# Mutations in a minibinder against a Larsenimonas metallophosphoesterase family protein

The surface covered by the binder consisted mostly of loops, where histidines lay among small nonpolar side chains and exposed backbone. It belonged to a metallophosphoesterase family protein from Larsenimonas, the target of this 75-residue minibinder. All structures and effects on binding were computed rather than measured.

Target sequence: MAVYVISDTHFGHGNILRHRPEFESIEAHDRTITDRILSVCGKFDSLYILGDVVVYQPGMRYLEEIASQVGFLHIILGNHDNERKGSPALTEYLPLCKSIGAMKHYKNAWLTHAPIHPDELRGNINIHGHVHRSSIDDSRYINVSCEVLAYTPIDMARLVE

Starting binder: GKTLTYEEFILDELKDLLEDYDEIDPDKLTLENAEGLYYDYYGEVTAYVTLDGDERYISARDNGSDVEVEIERLR

Here is the predicted structure of the unmutated complex.
């Protein structure tokens, strides 16, 4: 049983293609990311997605597919998730997920959508998304945005103690 | 992508939040004129900004529907 993490899947988000020009369409984007997640995360594994998960409702089908095939799905929401017009409601996530939260302490790490202030680390590292291809010049911050991970979740055991 | 200090990350977040706000041109904000940059994990950015000799306190956050900006002129 492994625990995987990735962030910023942006399922259903047509405008993400401006920042992810390697994909020809939102359908190809969502399909590719789903396939890469399922290529490593199986029915005995857990998956954390750290926010900006499904931006618009048509993308929900991909999260449903992932949830049906992984052991446990956990979502860390940003403070903006579920509030856009056309986004899935939080109640649509509930039947798919083992947990939904604002942040999570996991071993020596904070799991959050955006990087948190250094004074809040309190001796932990921060596994986060939000900054996409950018990085914070501080080894305590680990960016797991889709772009950095080539759209393939990483085993948490490689990141934490 | 960019390699940022945490303060540079906060400044970029503030600029993005101010993109459509008419009273402050985000392109005028720098680490030299924006002090006390703070980004909380709820997504609120605060700073003390000096523009054209005037010091202002800025609080900005995206509430999911709109960007809320509060500006208090300090002098």
């Amino acid at each position: 049983m492994a625990v995987y993490v990735i962030s910023d899947t942006h399922f259903g988000h047509g405008n993400i293609l401006r920042h992810r020009p390697e994909f020809e369409s939102i359908e190809a984007h969502d399909r590719t990311i789903t396939d890469r997640i399922l290529s490593v995360c199986g029915k005995f594994d857990s998956l954390y997605i750290l926010g900006d998960v499904v931006v618009y409702q048509p993308g929900m089908r991909y999260l449903e597919e992932i949830a049906s095939q992984v052991g446990f799905l956990h979502i860390i929401l940003g403070n903006h998730d579920n509030e856009r017009k056309g986004s899935p409601a939080l109640t649509e996530y509930l039947p798919l997920c083992k947990s939904i939260g604002a942040m999570k302490h996991y071993k020596n790490a904070w799991l959050t959508h955006a990087p948190i202030h250094p004074d809040e680390l309190r001796g932990n590292i921060n596994i986060h998304g939000h900054v996409h291809r950018s990085s914070i010049d501080d080894s305590r911050y680990i960016n797991v945005s889709c772009e950095v991970l080539a759209y393939t979740p990483i085993d948490m055991a490689r990141l934490v103690e | 992508g960019k390699t940022l200090t945490y303060e540079e990350f906060i400044l970029d977040e503030l600029k993005d939040l101010l993109e459509d706000y008419d009273e402050i041109d985000p392109d005028k904000l720098t680490l030299e004129n924006a002090e006390g940059l703070y980004y909380d994990y709820y997504g609120e950015v605060t700073a003390y900004v000096t523009l054209d000799g005037d010091e202002r306190y800025i609080s900005a956050r995206d509430n999911g529907s709109d960007v809320e900006v509060e500006i208090e002129r300090l002098r």

Each trial mutated the reference, meaning the best binder up to that point, and was compared with it.

Trial 1. T3→H with Y6→T was expected to weaken binding greatly. The variant could not be placed reliably on the target. Binder T3 had rested against target D137, while Y6, in helix 1, had lain along target P115 to P118, I136 and Y141 and made two hydrogen bonds to backbone. Threonine probably could not span that patch, although neither mutation was tested alone.

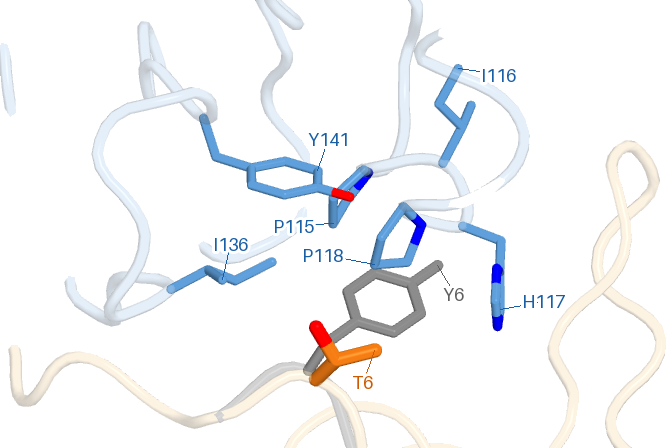
Y6→T overlaid on the earlier pose near target P115 to P118, with the old side chain gray, the new one orange and target residues blue. Throughout, dashed lines are the polar contacts of just the one model drawn; a bond that most other predictions lack is treated as absent in the text.

Trial 2. Given Y41→I, the variant was expected to roughly equal the reference in binding. This loop position gave up packing against target M103 and only grazed target I116, suggesting that the tyrosine contributed little. The starting design remained the reference.

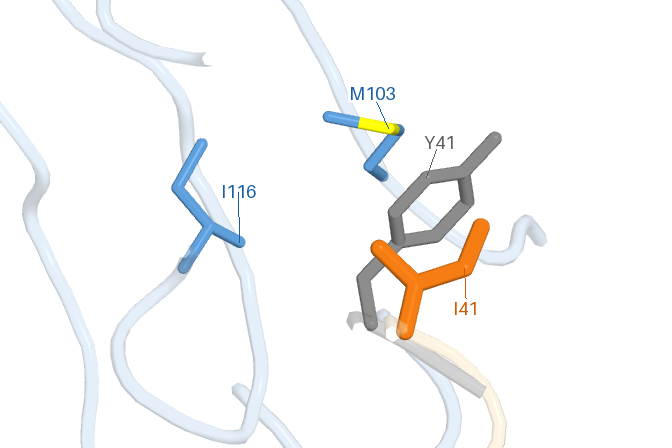
Y41→I near target M103 and I116.

Trial 3. With F9→L and Y39→F, the predicted interaction gained strength. In helix 1, L9 kept target V131 and reached I136, but left P115 and H130. In strand 1, F39 took up those two target residues alongside A114. Binder Y41 gained a backbone hydrogen bond to target A114, while binder Y6 lost both of its hydrogen bonds. The new pair may have shared the patch more comfortably, and both mutations were carried forward.

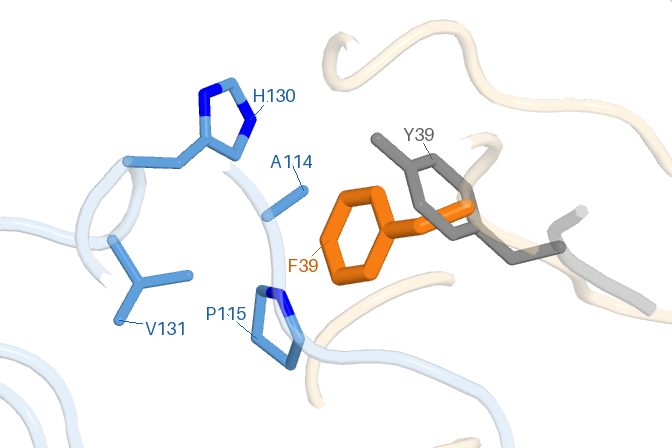
Y39→F near target A114, P115, H130 and V131.

Trial 4. With K2→R and L4→I, the predicted affinity fell. Both positions, in the binder's N-terminal loop, lost their backbone hydrogen bonds to target S135, though I4 kept one to target D137. Even conservative substitutions could apparently disturb backbone pairing.

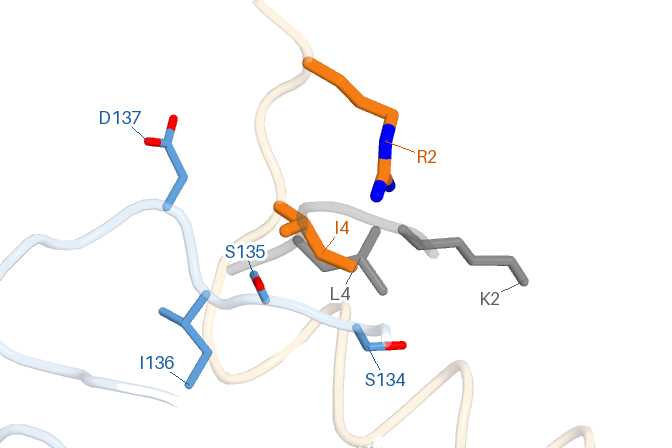
K2→R and L4→I beside target S134 to D137.

Trial 5. L9→A lowered the computed affinity. Leucine had packed against target V131 and I136, whereas alanine made no lasting contact. A methyl group was presumably too short to bridge from the helix to this hydrophobic pair.

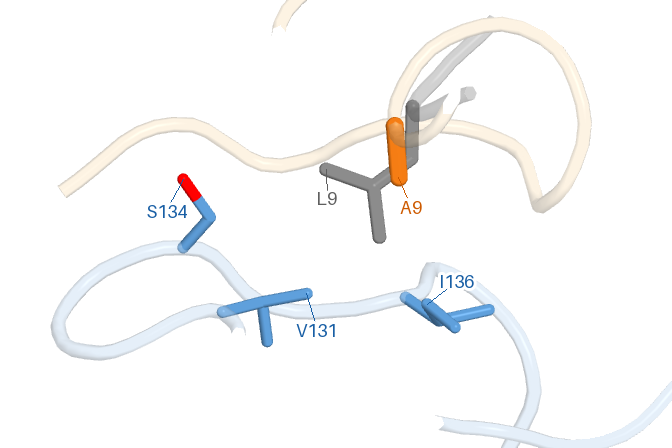
L9→A near target V131, S134 and I136.

Trial 6. L9→Y with N63→K was expected to weaken binding. Y9 spread onto target P115 and H130, binder F39 lost target P115, and binder Y41 lost its backbone bond to target A114, partly undoing trial 3. In strand 3, K63 gave up packing and a backbone hydrogen bond with target R84. Either crowding by the ring or repulsion between lysine and arginine could have been responsible.

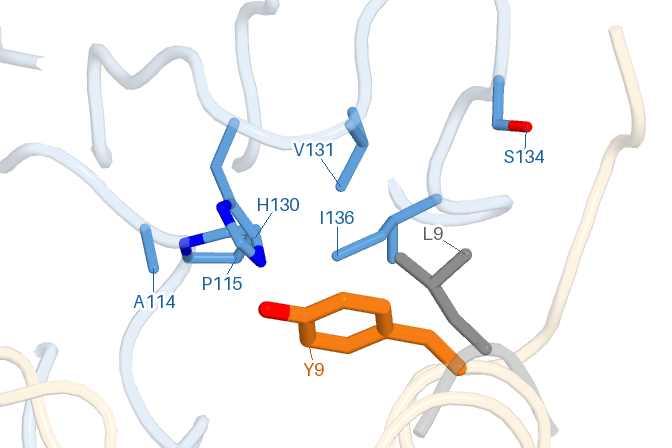
L9→Y near target P115, H130, V131 and I136.

Trial 7. Given S65→D, the variant was expected to surpass the reference in binding. The loop serine had hydrogen-bonded to target R84. Aspartate instead packed against target N15 and Y56 and bonded to both, plausibly because a carboxylate can accept hydrogen bonds from several donors at once. The mutation was retained.

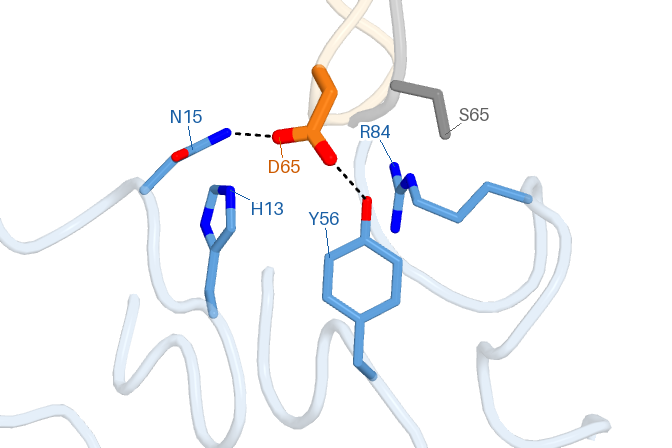
S65→D among target H13, N15, Y56 and R84.

Trial 8. The modelled interaction of the variant carrying F39→N and D65→Y lost much of its strength. No dependable binding arrangement emerged. F39 had covered target A114, P115, H130 and V131, a largely nonpolar patch likely ill suited to asparagine, and Y65 lacked the carboxylate that had engaged target N15 and Y56. The two effects could not be separated.

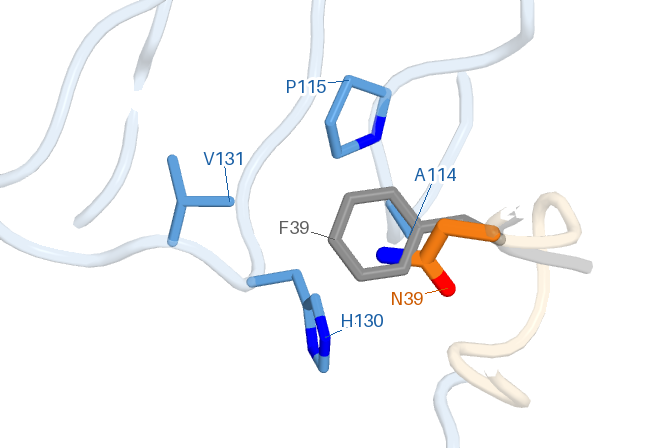
F39→N near target A114, P115, H130 and V131.

Trial 9. With L37→S and G43→L, the predicted affinity fell sharply. Loop residue S37 newly met target H117, and L43 in strand 2 pressed against target N79 and H130, where glycine had only skimmed the surface. The binder shifted, and its F39 lost target A114 and P115. Leucine may have acted as a wedge, though the serine could also have contributed.

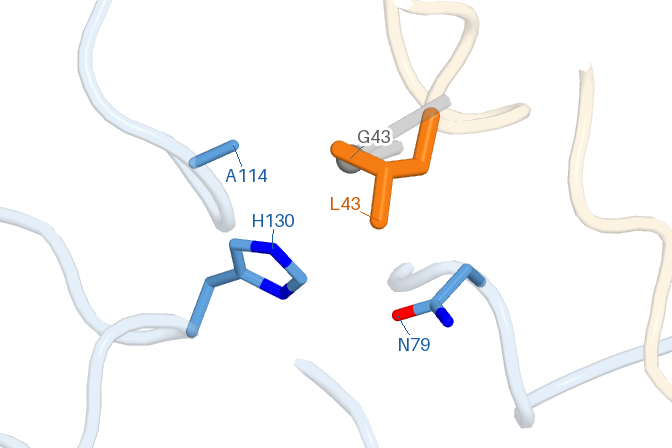
G43→L near target N79, A114 and H130.

Trial 10. Y6→T with G43→Q greatly lowered the computed affinity. The binder's placement became uncertain, so no new contacts could be assigned. The pair removed the ring lying on target P115 to P118 and added bulk where glycine had approached target H113, A114 and H130. Either change might have been enough.

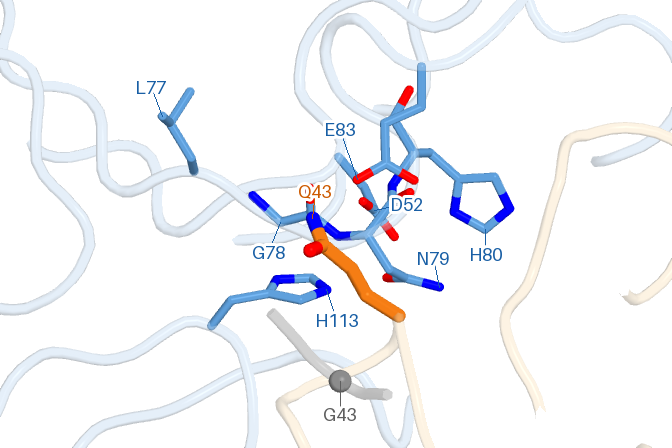
G43→Q overlaid on the earlier pose near target L77 to H80 and H113.

Trial 11. D62→E was expected to improve binding. This strand 3 residue kept its backbone hydrogen bond to target N79 but stopped packing against target H80, while binder D65 gained a backbone hydrogen bond to target Y56. The benefit may therefore have come indirectly, through the neighbouring loop. The variant became the reference.

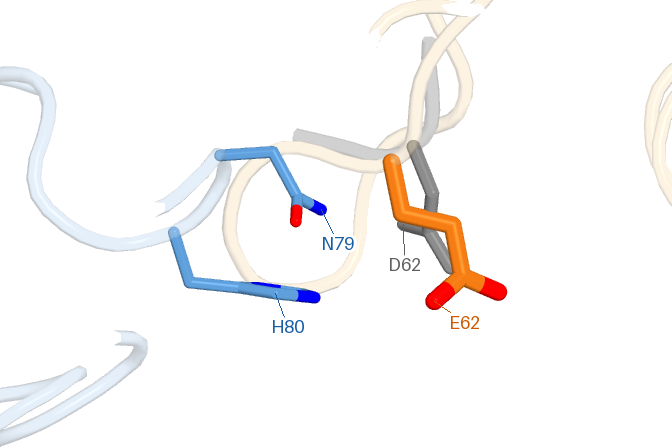
D62→E beside target N79 and H80.

Trial 12. Given D66→Q, the variant was expected to bind about as well as the reference. Neither side chain at this strand 4 position made sustained contact with the target, which probably explained why the charge mattered little. D66 was kept.

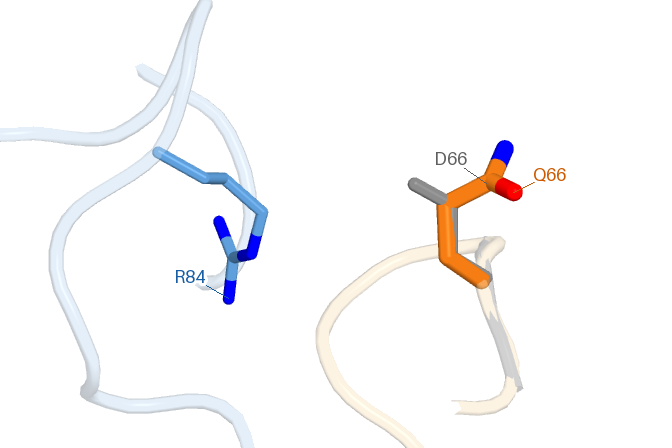
D66→Q with target R84.

Trial 13. The predicted interaction of the E62→Q variant kept roughly the strength of the reference. Glutamine preserved the backbone bond to target N79 and added packing against target H80. Together with trial 11, this suggested that length mattered more here than charge. E62 stayed in place.

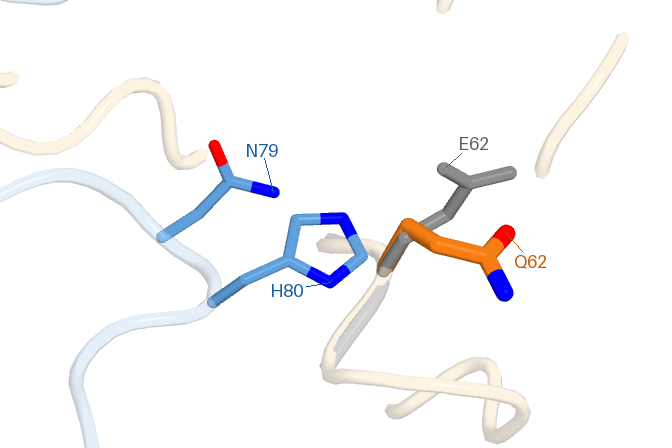
E62→Q beside target N79 and H80.

Trial 14. With E13→P, the modelled affinity fell steeply. The binder's glutamate had packed against target H130 and hydrogen-bonded to it, and proline did neither. Lacking a backbone amide hydrogen, proline may also have distorted helix 1. New hydrogen bonds elsewhere did not compensate.

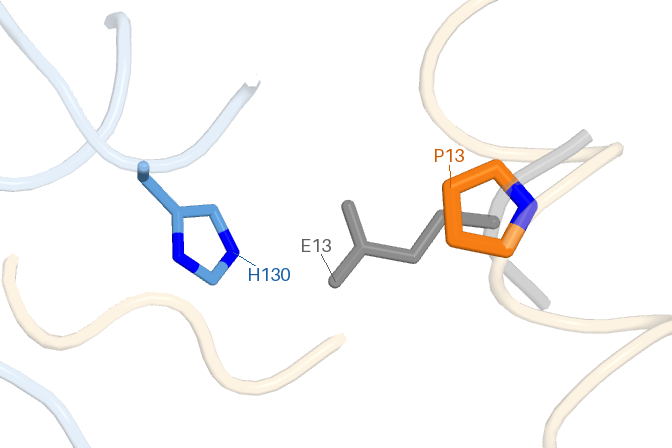
E13→P with target H130.

Trial 15. L4→K with G64→A lowered the predicted affinity. K4 retained the backbone pairing with target S135 and D137, although binder T3 lost its bond to S135. A64 exchanged glycine's backbone bond to target H80 for packing against target Y56 and R84, and binder D65 lost its backbone bond to Y56. That loop may have needed glycine's flexibility, but the mutation was not isolated.

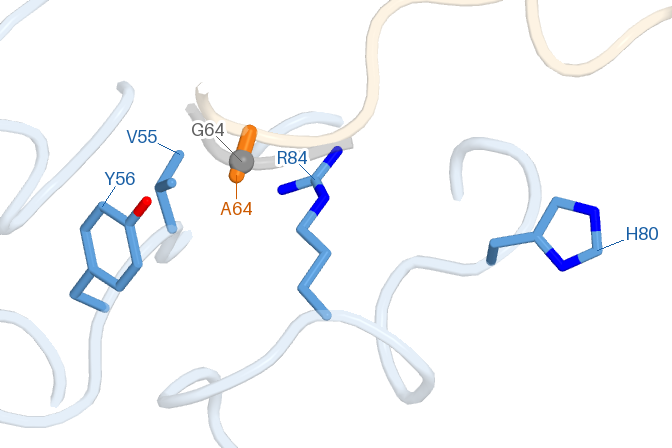
G64→A among target V55, Y56, H80 and R84.

Trial 16. Y42→V was expected to leave binding essentially unchanged. Valine lost target L77 but kept the packing against target G78 and the backbone pairing with N79. The main chain thus seemed more important than the ring at this loop position. The mutation was not adopted.

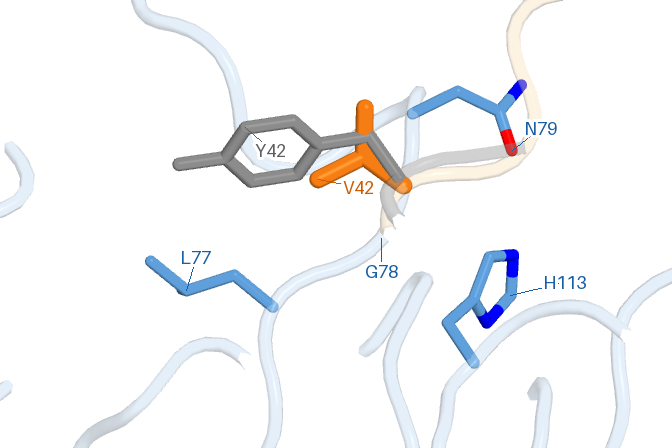
Y42→V near target L77, G78, N79 and H113.

Trial 17. Given F39→Y and Y41→I, the variant was expected to bind more tightly than the reference. Y39 kept target A114, P115 and H130 but lost V131, while I41 settled against target A102, which tyrosine had only brushed. These small shifts did not clearly explain the gain. The same residues had brought no benefit in trial 2, before L9, E62 and D65 were present, so context probably mattered. Both mutations were carried forward.

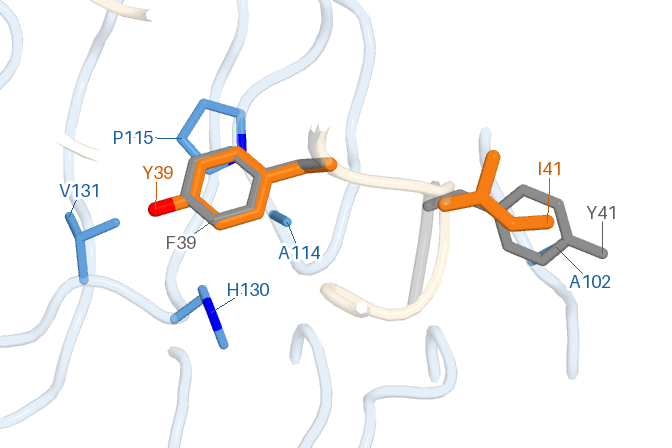
F39→Y and Y41→I near target A102, A114, P115, H130 and V131.

Trial 18. The computed interaction of the D54→V variant was about as strong as that of the reference. This strand 3 position had no persistent contact with the target before or after, and the aspartate was kept.

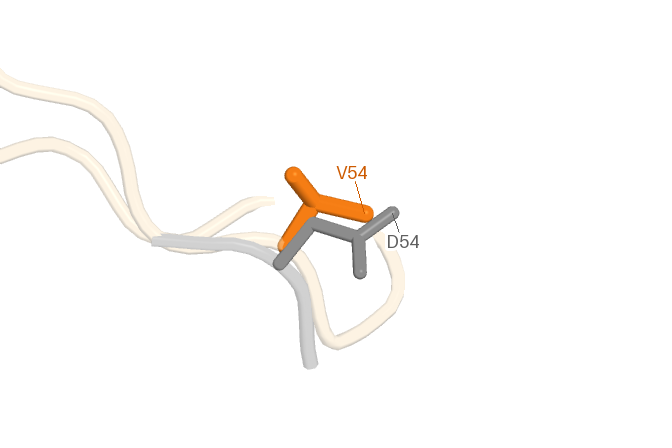
D54→V, with no target residue close enough to draw.

Trial 19. Y6→W lowered the predicted affinity. Tryptophan still lay against target I116, H117 and P118 but lost P115, suggesting that the larger indole fitted this patch less well. Tyrosine was retained.

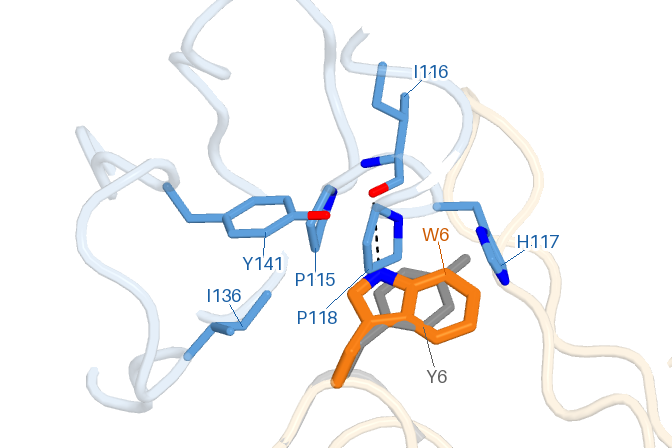
Y6→W near target P115 to P118, I136 and Y141.

The best design overall came from trial 17 and was predicted to bind far better than the start, with a confidently modelled interface. It carried F9→L, Y41→I, D62→E and S65→D, with position 39 restored to tyrosine.

Final binder: GKTLTYEELILDELKDLLEDYDEIDPDKLTLENAEGLYYDIYGEVTAYVTLDGDERYISARENGDDVEVEIERLR

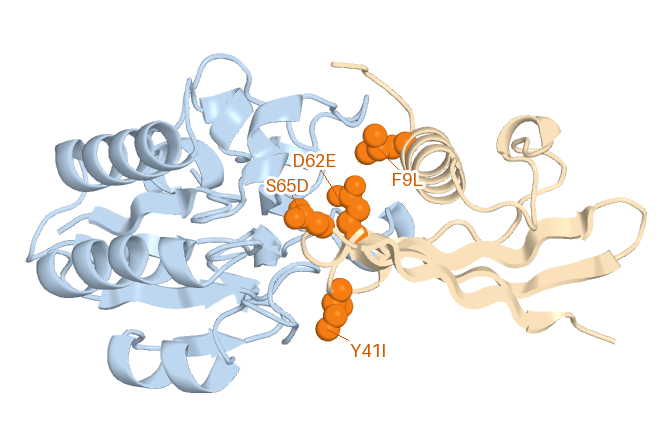
The final complex, with the target pale blue, the binder pale orange and side chains that differ from the start as orange spheres.

The predictions favored a binder with closely fitted hydrophobic side chains: tyrosine at position 6 along target P115 to P118, leucine at 9 against target V131 and I136, and an aromatic ring at 39 over target A114, P115 and H130. The best combination paired Y39 with I41, which met target A102. Among polar residues, they favored glutamate at 13 for target H130, aspartate at 65 for target H13, N15 and Y56, and glutamate or glutamine at 62. Backbone hydrogen bonds joined binder positions 2 and 4 to target S135 and D137, and positions 42, 62 and 64 to target N79 and H80. Binder positions 42, 54 and 66 tolerated the substitutions tried.

The predictions disfavored tryptophan at binder position 6, alanine at 9 and proline at 13. On the weaker evidence of paired mutations, they also argued against small polar residues at 6 or 39, tyrosine at 9 or 65, replacing the glycines at 43 and 64, and disturbing the N-terminal backbone pairing.